User: What surface does the minibinder cover on this target, a nuclear transport factor 2 family protein from Actinomycetes?

Target: MGISSERDLVDFLVAYTRDMALSEEEPGVILDRYFVPDFQYRNDGLVIDRQRMIEHVRPVRKNVDRAAMAAGDRSGIEIHEALVREDRIAARWTLRTRLRKGRTFVAEVHMFGRLAPDGRIQRIDQLTRQLDEDR

Starting binder: MNEKERKKLKKLFISVLKKNTDLSDEEIEDEAEDIVDDYYMSRFNGTKDFVKKYPELKEVYEKLQ

Here is the predicted structure of the unmutated complex.
């Protein structure tokens, strides 16, 4: 079963963000693990289809500083809230990705979503607030 | 994945950088590569931060949407 509890949602957020940024696994395989084929994803009003989600992964993986991620305090995802009720999910987290040339991407995300009957994600509507580095 | 479109986009950003900066050809090449990466990442994170970081690319960015 996919996501059915708060713990499942937290585990998904941790694994998904880590695997997309740091693994060698094909992004489409990762997406298929967690999302139904016809999922709907909207970020800040922008519709993000499967191709666009896949396209952003390679630049992320190319630019991530793996040593800094492994060594850095507060690197990665910090989950502030995660809620699951039936097929509804909601979460708020801060993501810190250490990038080459000493850059850091920092964003706070507010996410609402819906699950398909098999527990994979059918819909996400989220807002992303990029923060100044070193926050 | 779409290397053909990526190369086309990089060439476009190079032309804007040549017009708007005093960077060397090598510096422009490297900067354009980073900008293309930022473009693809911005399509996931929303458009406001790309134009804020690269205001000289606003018109080009809007045409690509």

Model: It covers a helical stretch and the neighboring strands and loops, where hydrophobic side chains lie among arginines and lysines. The binder meets them mainly with its second helix and the following loop. All structures and changes in binding described here are computed, and none is measured.

User: What happens with isoleucine in place of Met41 and isoleucine in place of Asp49 in the binder?

Model: The variant is predicted to bind better and becomes the parent, the design that further mutations build on. Position 41, in helix 2, rests against target Pro59 and Val60 before and after, while position 49, in helix 3, still only grazes target Gln130. Binder Asp38 loses its salt bridge to target Arg103. These contacts don't explain the gain, and neither mutation can be credited alone.

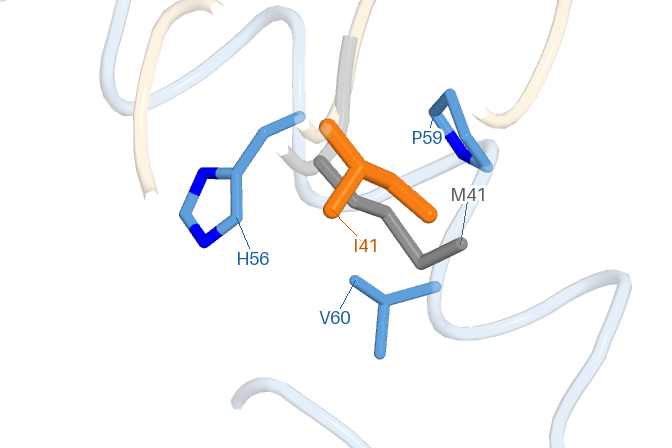
Isoleucine in place of Met41 near target His56, Pro59 and Val60, with the old side chain gray, the new one orange and target residues blue. Each close-up shows one of several predicted models, with close polar atoms joined by dashes; only those that persist from model to model count as bonds in the text.

User: And alanine in place of Val16?

Model: Predicted affinity is about the same, so the parent stays. Neither side chain at this helix 1 position makes lasting contact with the target, which probably explains the indifference.

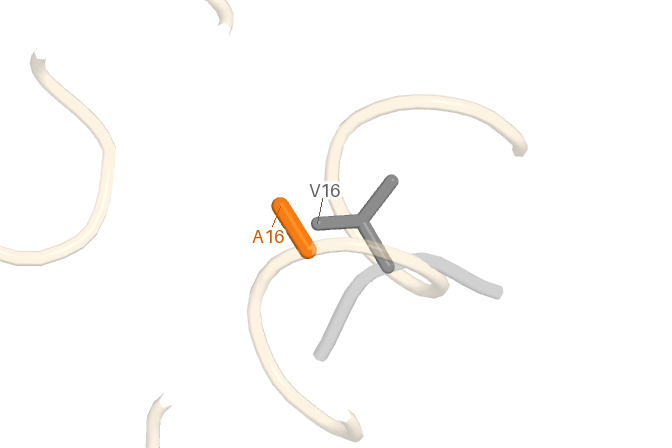
Alanine in place of Val16, with no target residue close enough to draw.

User: What about glutamine in place of Glu3 with serine in place of Asp34?

Model: Predicted binding hardly changes, and neither mutation is kept. Position 3, in helix 1, only brushes target Arg58 either way. In helix 2, serine gives up the aspartate's salt bridges to target Arg100 and Lys101. They seem dispensable here, perhaps because water competes well for such charges.

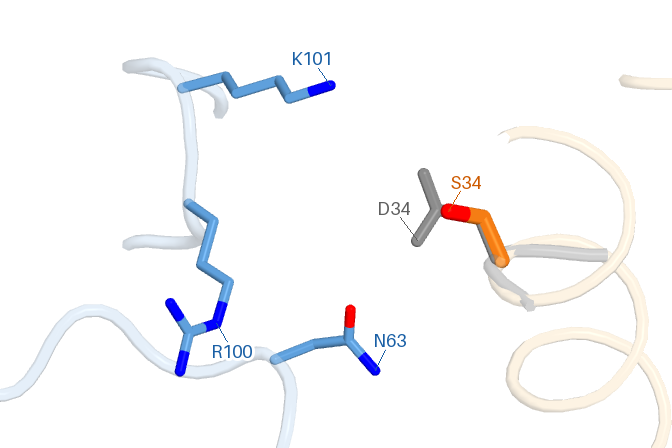
Serine in place of Asp34, with target Asn63, Arg100 and Lys101.

User: How does arginine in place of Phe44 fare?

Model: It is predicted to bind about as well as the parent, which stays. In the binder's loop, phenylalanine lies against target Tyr41, Ile48, Met53 and His56, with a backbone hydrogen bond to target Asn43. Arginine keeps all but the Ile48 contact and hydrogen bonds to target Tyr41, so its long stem may stand in for the ring. Binder Asp30 also gains a salt bridge to target Lys101.

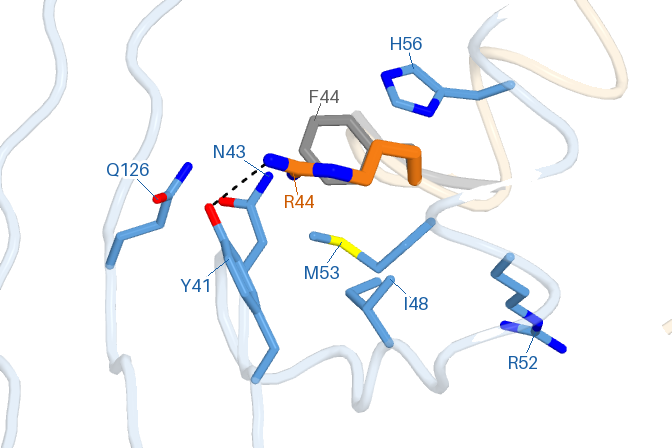
Arginine in place of Phe44, with target residues including Tyr41, Ile48, Met53 and His56.

User: What about phenylalanine in place of Tyr40 and lysine in place of Ile41?

Model: Predicted affinity falls sharply, and the pair is dropped. In the parent, these helix 2 residues cover target Glu55, Pro59 and Val60. The variant cannot be placed reliably, so its contacts are unknown. Putting a charge against nonpolar proline and valine is plausibly costly, but losing the tyrosine hydroxyl could also matter.

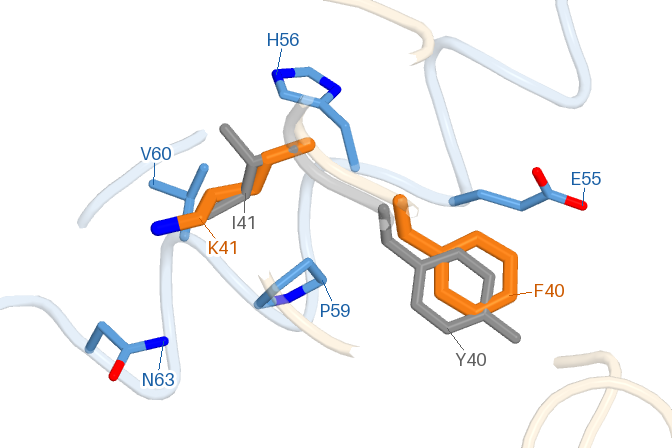
Phenylalanine in place of Tyr40 and lysine in place of Ile41, with target Glu55, His56, Pro59, Val60 and Asn63.

User: And asparagine in place of Phe44?

Model: Predicted affinity holds level, and the parent stays. Asparagine keeps the backbone bond to target Asn43 and the contact with Ile48, trading the ring's other contacts for a hydrogen bond to target Arg52. Elsewhere, binder Asp38 regains target Arg103 and backbone bonds form to target His56 and Arg52, while binder Tyr40 leaves target Glu55. Polar contacts may offset the lost packing.

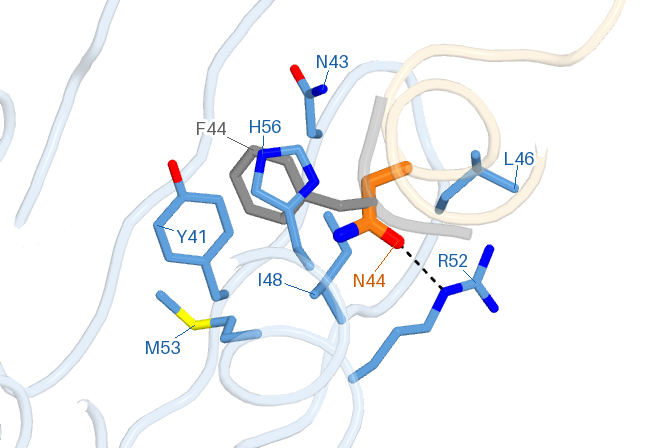
Asparagine in place of Phe44, with target residues including Asn43, Ile48 and Arg52.

User: What comes of leucine in place of Asp34 and valine in place of Arg43?

Model: This variant is predicted to bind worse and is set aside. Leucine touches target Lys101 but cannot form the salt bridges to it and Arg100. Valine, in the loop, removes a positive charge beside target Arg52 and adds contact with target Leu46. Contacts appear elsewhere with target Phe105 and Asp132, but binder Tyr40 and Phe44 lose target Glu55 and Ile48, respectively. Since serine is tolerated at 34, the missing salt bridges alone seem an unlikely cause.

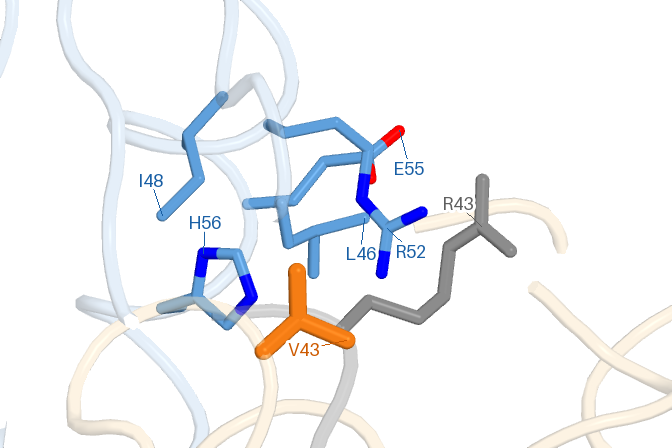
Valine in place of Arg43, with target Leu46, Ile48, Arg52, Glu55 and His56.

User: How about glutamine in place of Glu3 with alanine in place of Glu33?

Model: Predicted binding is essentially unchanged, so neither is carried forward. Position 3 loses its glancing contact with target Arg58, and alanine removes a salt bridge from helix 2 to target Lys62. Binder Asp37 also pairs with that lysine, which may cushion the loss.

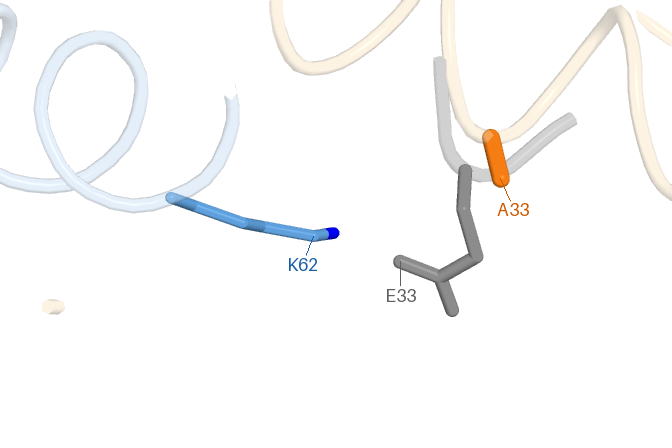
Alanine in place of Glu33, with target Lys62.

User: And glutamate in place of Asp37 with phenylalanine in place of Tyr40?

Model: The variant is predicted to bind far worse and is discarded. No dependable bound arrangement emerges. In the parent, Asp37 of helix 2 sits against target Pro59, pairs with Lys62 and hydrogen bonds to Asn63. Glutamate keeps the charge but may be too long for that network. However, both variants with phenylalanine at 40 fare badly, so the missing hydroxyl is also a suspect.

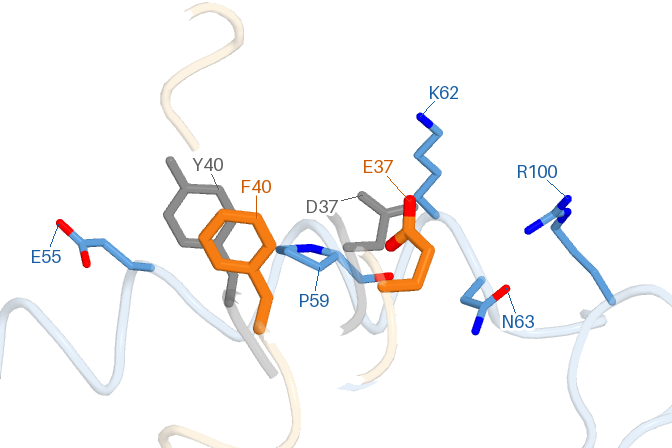
Glutamate in place of Asp37 and phenylalanine in place of Tyr40, with target Glu55, Pro59, Lys62, Asn63 and Arg100.

User: What about serine in place of Asp34 and lysine in place of Asp37?

Model: Predicted affinity falls steeply, and the parent stays. The variant has no trustworthy placement, and it removes acidic partners of target Lys62, Arg100 and Lys101. Because serine at 34 is tolerated in an earlier variant, the likelier cause is the charge reversal at 37, which would set lysine against target Lys62.

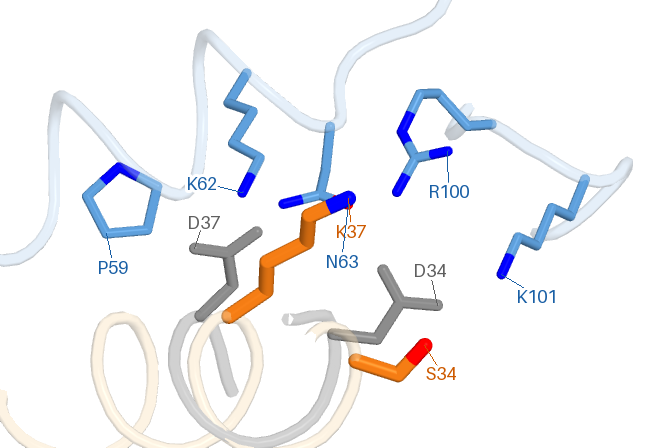
Serine in place of Asp34 and lysine in place of Asp37, laid onto the parent's pose, with target Pro59, Lys62, Asn63, Arg100 and Lys101.

User: What does phenylalanine in place of Asp38 do?

Model: Predicted affinity rises greatly, making this the new parent. The aspartate in helix 2 has no stable partner in the previous parent, whereas the ring lies against target Asn63 and Leu99. Covering that nonpolar leucine is a likely source of the gain. Binder Asp30 and Asp34 also gain salt bridges to target Lys101 and Arg103, respectively, and binder Thr47 meets target Phe105, although binder Phe44 leaves target Tyr41.

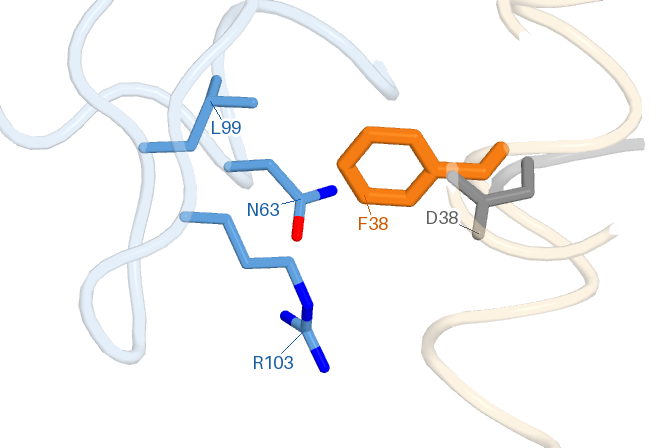
Phenylalanine in place of Asp38, with target Asn63, Leu99 and Arg103.

User: And leucine in place of Asn45?

Model: It is predicted to bind worse and is not kept. This loop asparagine only skims the target, while leucine contacts target Phe105 and makes a backbone hydrogen bond to Asn43. Yet binder Phe38 comes away from target Asn63 and Leu99, and binder Asp34 loses target Arg103. The closer fit at the loop appears to come at the expense of helix 2.

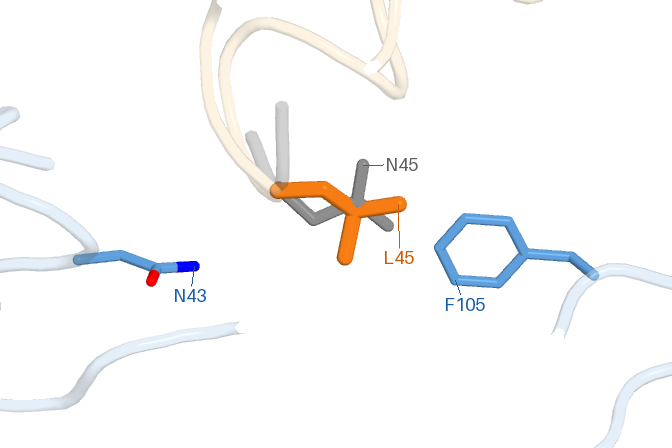
Leucine in place of Asn45, with target Asn43 and Phe105.

User: How about serine in place of Gly46?

Model: Predicted affinity falls a long way, so the parent stays. Glycine, in the loop, lightly touches target Gln130. Serine hydrogen bonds to target Asp44, and binder Phe44 regains target Tyr41. The contacts don't account for the loss, and an added hydrogen bond is evidently no guarantee of a gain.

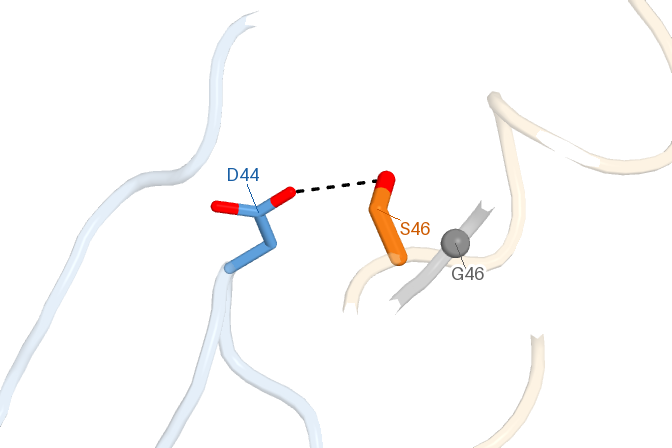
Serine in place of Gly46, with target Asp44.

User: What happens with glutamine in place of Glu3 and isoleucine in place of Phe38?

Model: The variant is predicted to bind much worse and is dropped. Isoleucine touches target Arg103 instead of Asn63 and Leu99, suggesting that a shorter, branched side chain cannot reach where the ring does. Glutamine at 3 is tolerated earlier, but here it removes a salt bridge to target Arg58, so it may share the blame.

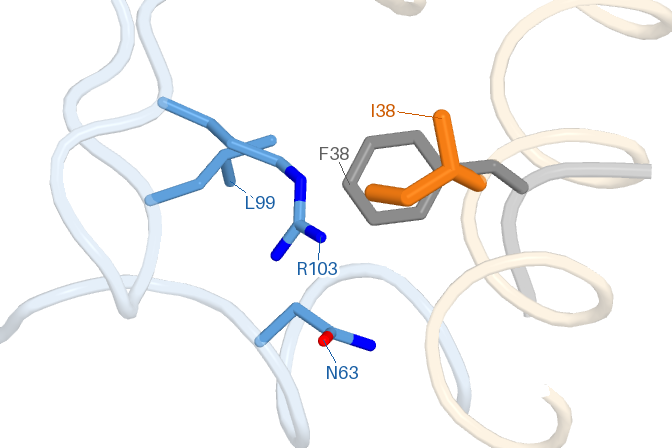
Isoleucine in place of Phe38, with target Asn63, Leu99 and Arg103.

User: And arginine in place of Glu33 with tyrosine in place of Phe38?

Model: Predicted affinity falls, and neither is kept. Arginine loses the salt bridge to target Lys62 and adds positive charge near a basic surface. Tyrosine keeps target Leu99 but exchanges Asn63 for packing and a hydrogen bond with Arg103. Either the reversed charge or the added hydroxyl could be responsible.

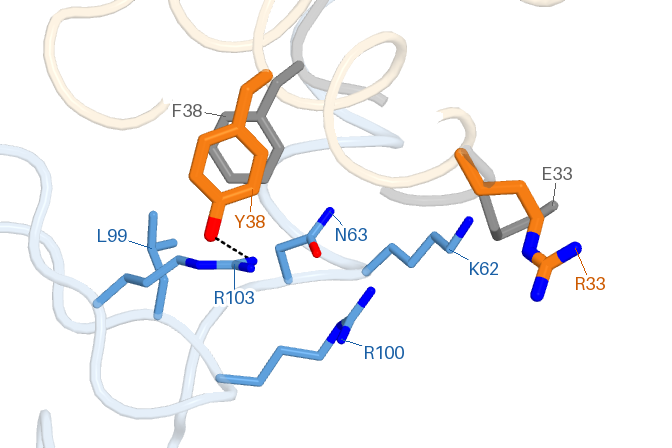
Arginine in place of Glu33 and tyrosine in place of Phe38, with target Lys62, Asn63, Leu99, Arg100 and Arg103.

User: What about threonine in place of Asp37 and serine in place of Phe44?

Model: Binding is predicted to be far worse, and the parent stays. The variant gives no reliable complex to inspect. Threonine lacks the charge that pairs with target Lys62, and serine lacks the ring that covers target Ile48, Met53 and His56. Position 44 accepts other polar residues in an earlier parent, which points toward 37 without isolating it.

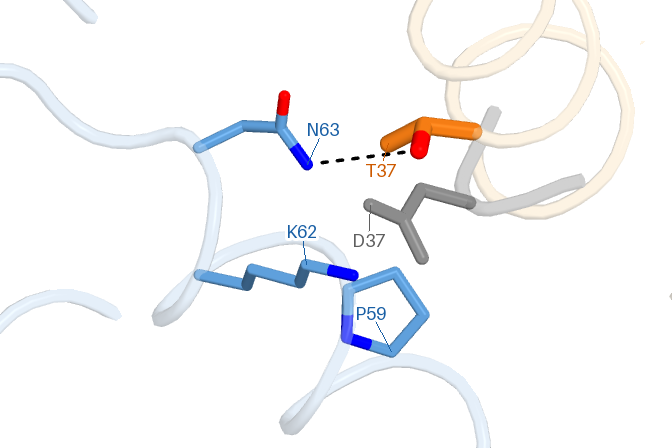
Threonine in place of Asp37, with target Pro59, Lys62 and Asn63.

User: How do methionine in place of Ile41 and valine in place of Thr47 fare?

Model: Together they bring a large fall in predicted affinity and are discarded. Methionine still covers target Pro59 and Val60 and also reaches Leu99, while valine, in the loop, loses threonine's contact with target Phe105. Binder Arg43 loses a salt bridge to target Glu55, and binder Phe44 leaves target Ile48. The loop may be seated less well, through either mutation.

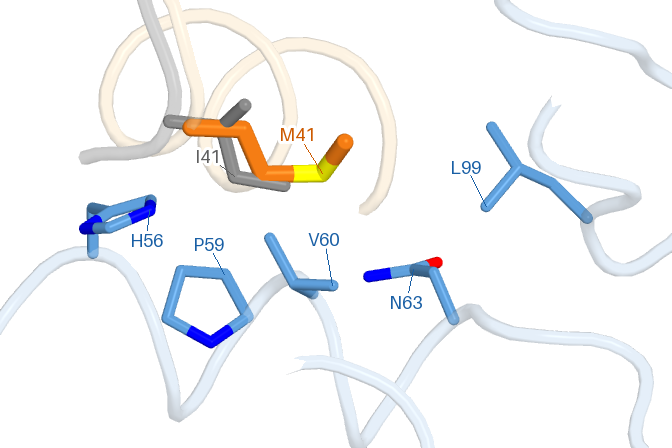
Methionine in place of Ile41, with target His56, Pro59, Val60, Asn63 and Leu99.

User: And methionine in place of Arg43 with tyrosine in place of Gly46?

Model: This variant is predicted to bind better and becomes the parent. Arginine pairs with target Glu55 but sits beside the like charge of Arg52, whereas neutral methionine settles against target Tyr41, Ile48 and His56. Tyrosine turns a faint contact with target Gln130 into packing and a backbone hydrogen bond. Binder Phe38 shifts from target Asn63 to Arg103, keeping Leu99. Less repulsion and fuller packing could both help, though their shares are unknown. Tyrosine's fit also argues against lack of room as the explanation for serine at 46.

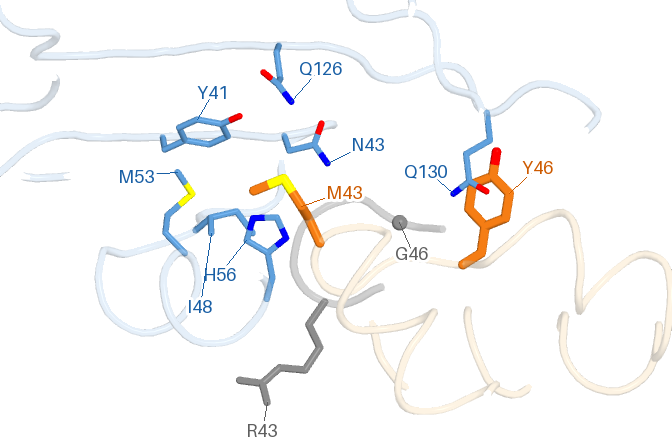
Methionine in place of Arg43 and tyrosine in place of Gly46, with target residues including Tyr41, Ile48, His56 and Gln130.

User: What about glycine in place of Ser42 and tryptophan in place of Tyr54?

Model: Predicted affinity falls sharply, and the pair is not kept. Serine, at the end of helix 2, rests against target Phe105, while glycine merely grazes target Arg52. Binder Glu5 loses a salt bridge to that arginine, and binder Phe38 moves from target Arg103 back to Asn63. Loop position 54 has no persistent target contact either way. Glycine may loosen the helix end, or tryptophan may disturb the binder's own fold.

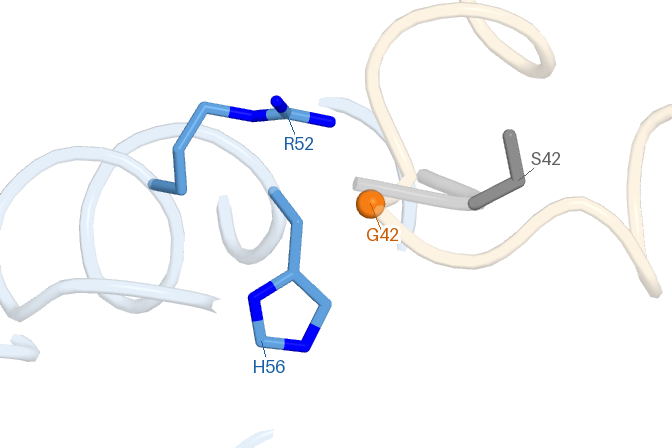
Glycine in place of Ser42, with the parent laid onto the new pose, near target Arg52 and His56.

User: Which design comes out best overall?

Model: The current parent, which is predicted to bind far better than the start and has a confidently modelled interface. Its new residues are Phe38, Ile41, Met43, Tyr46 and Ile49.

Final binder: MNEKERKKLKKLFISVLKKNTDLSDEEIEDEAEDIVDFYYISMFNYTKIFVKKYPELKEVYEKLQ

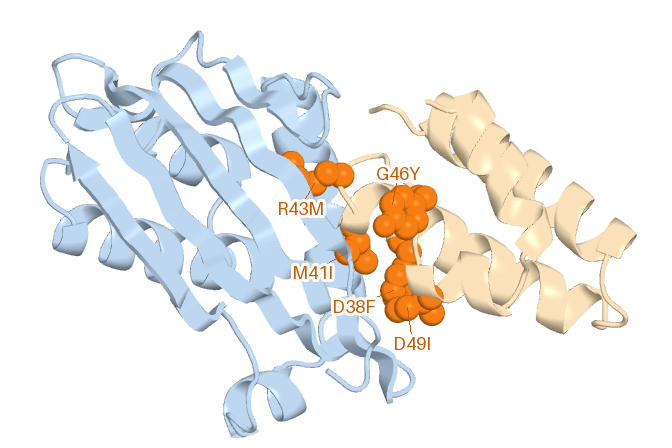
The whole final complex, with the target pale blue, the binder pale orange and side chains that differ from the start as orange spheres.

User: So what does this target want from a binder?

Model: The predictions favor an acidic helix 2 with well-placed nonpolar side chains. The clearest case is binder Phe38, against target Leu99. Paired mutations support keeping binder Asp37 at target Lys62 and Asn63, binder Tyr40 and Ile41 around target Pro59, and binder Ser42 at target Phe105. In the loop, the predictions favor Met43 together with Tyr46, reaching target Ile48 and Gln130, respectively.

There is more latitude at binder positions 33, 34 and 44, where an earlier parent tolerates alanine, serine, and arginine or asparagine, respectively. The predictions argue against leucine at 45 and serine at 46. Less directly, they argue against positive charge at 33, 37 or 41, replacing Asp37 or Tyr40 even conservatively, and giving up the ring at 38.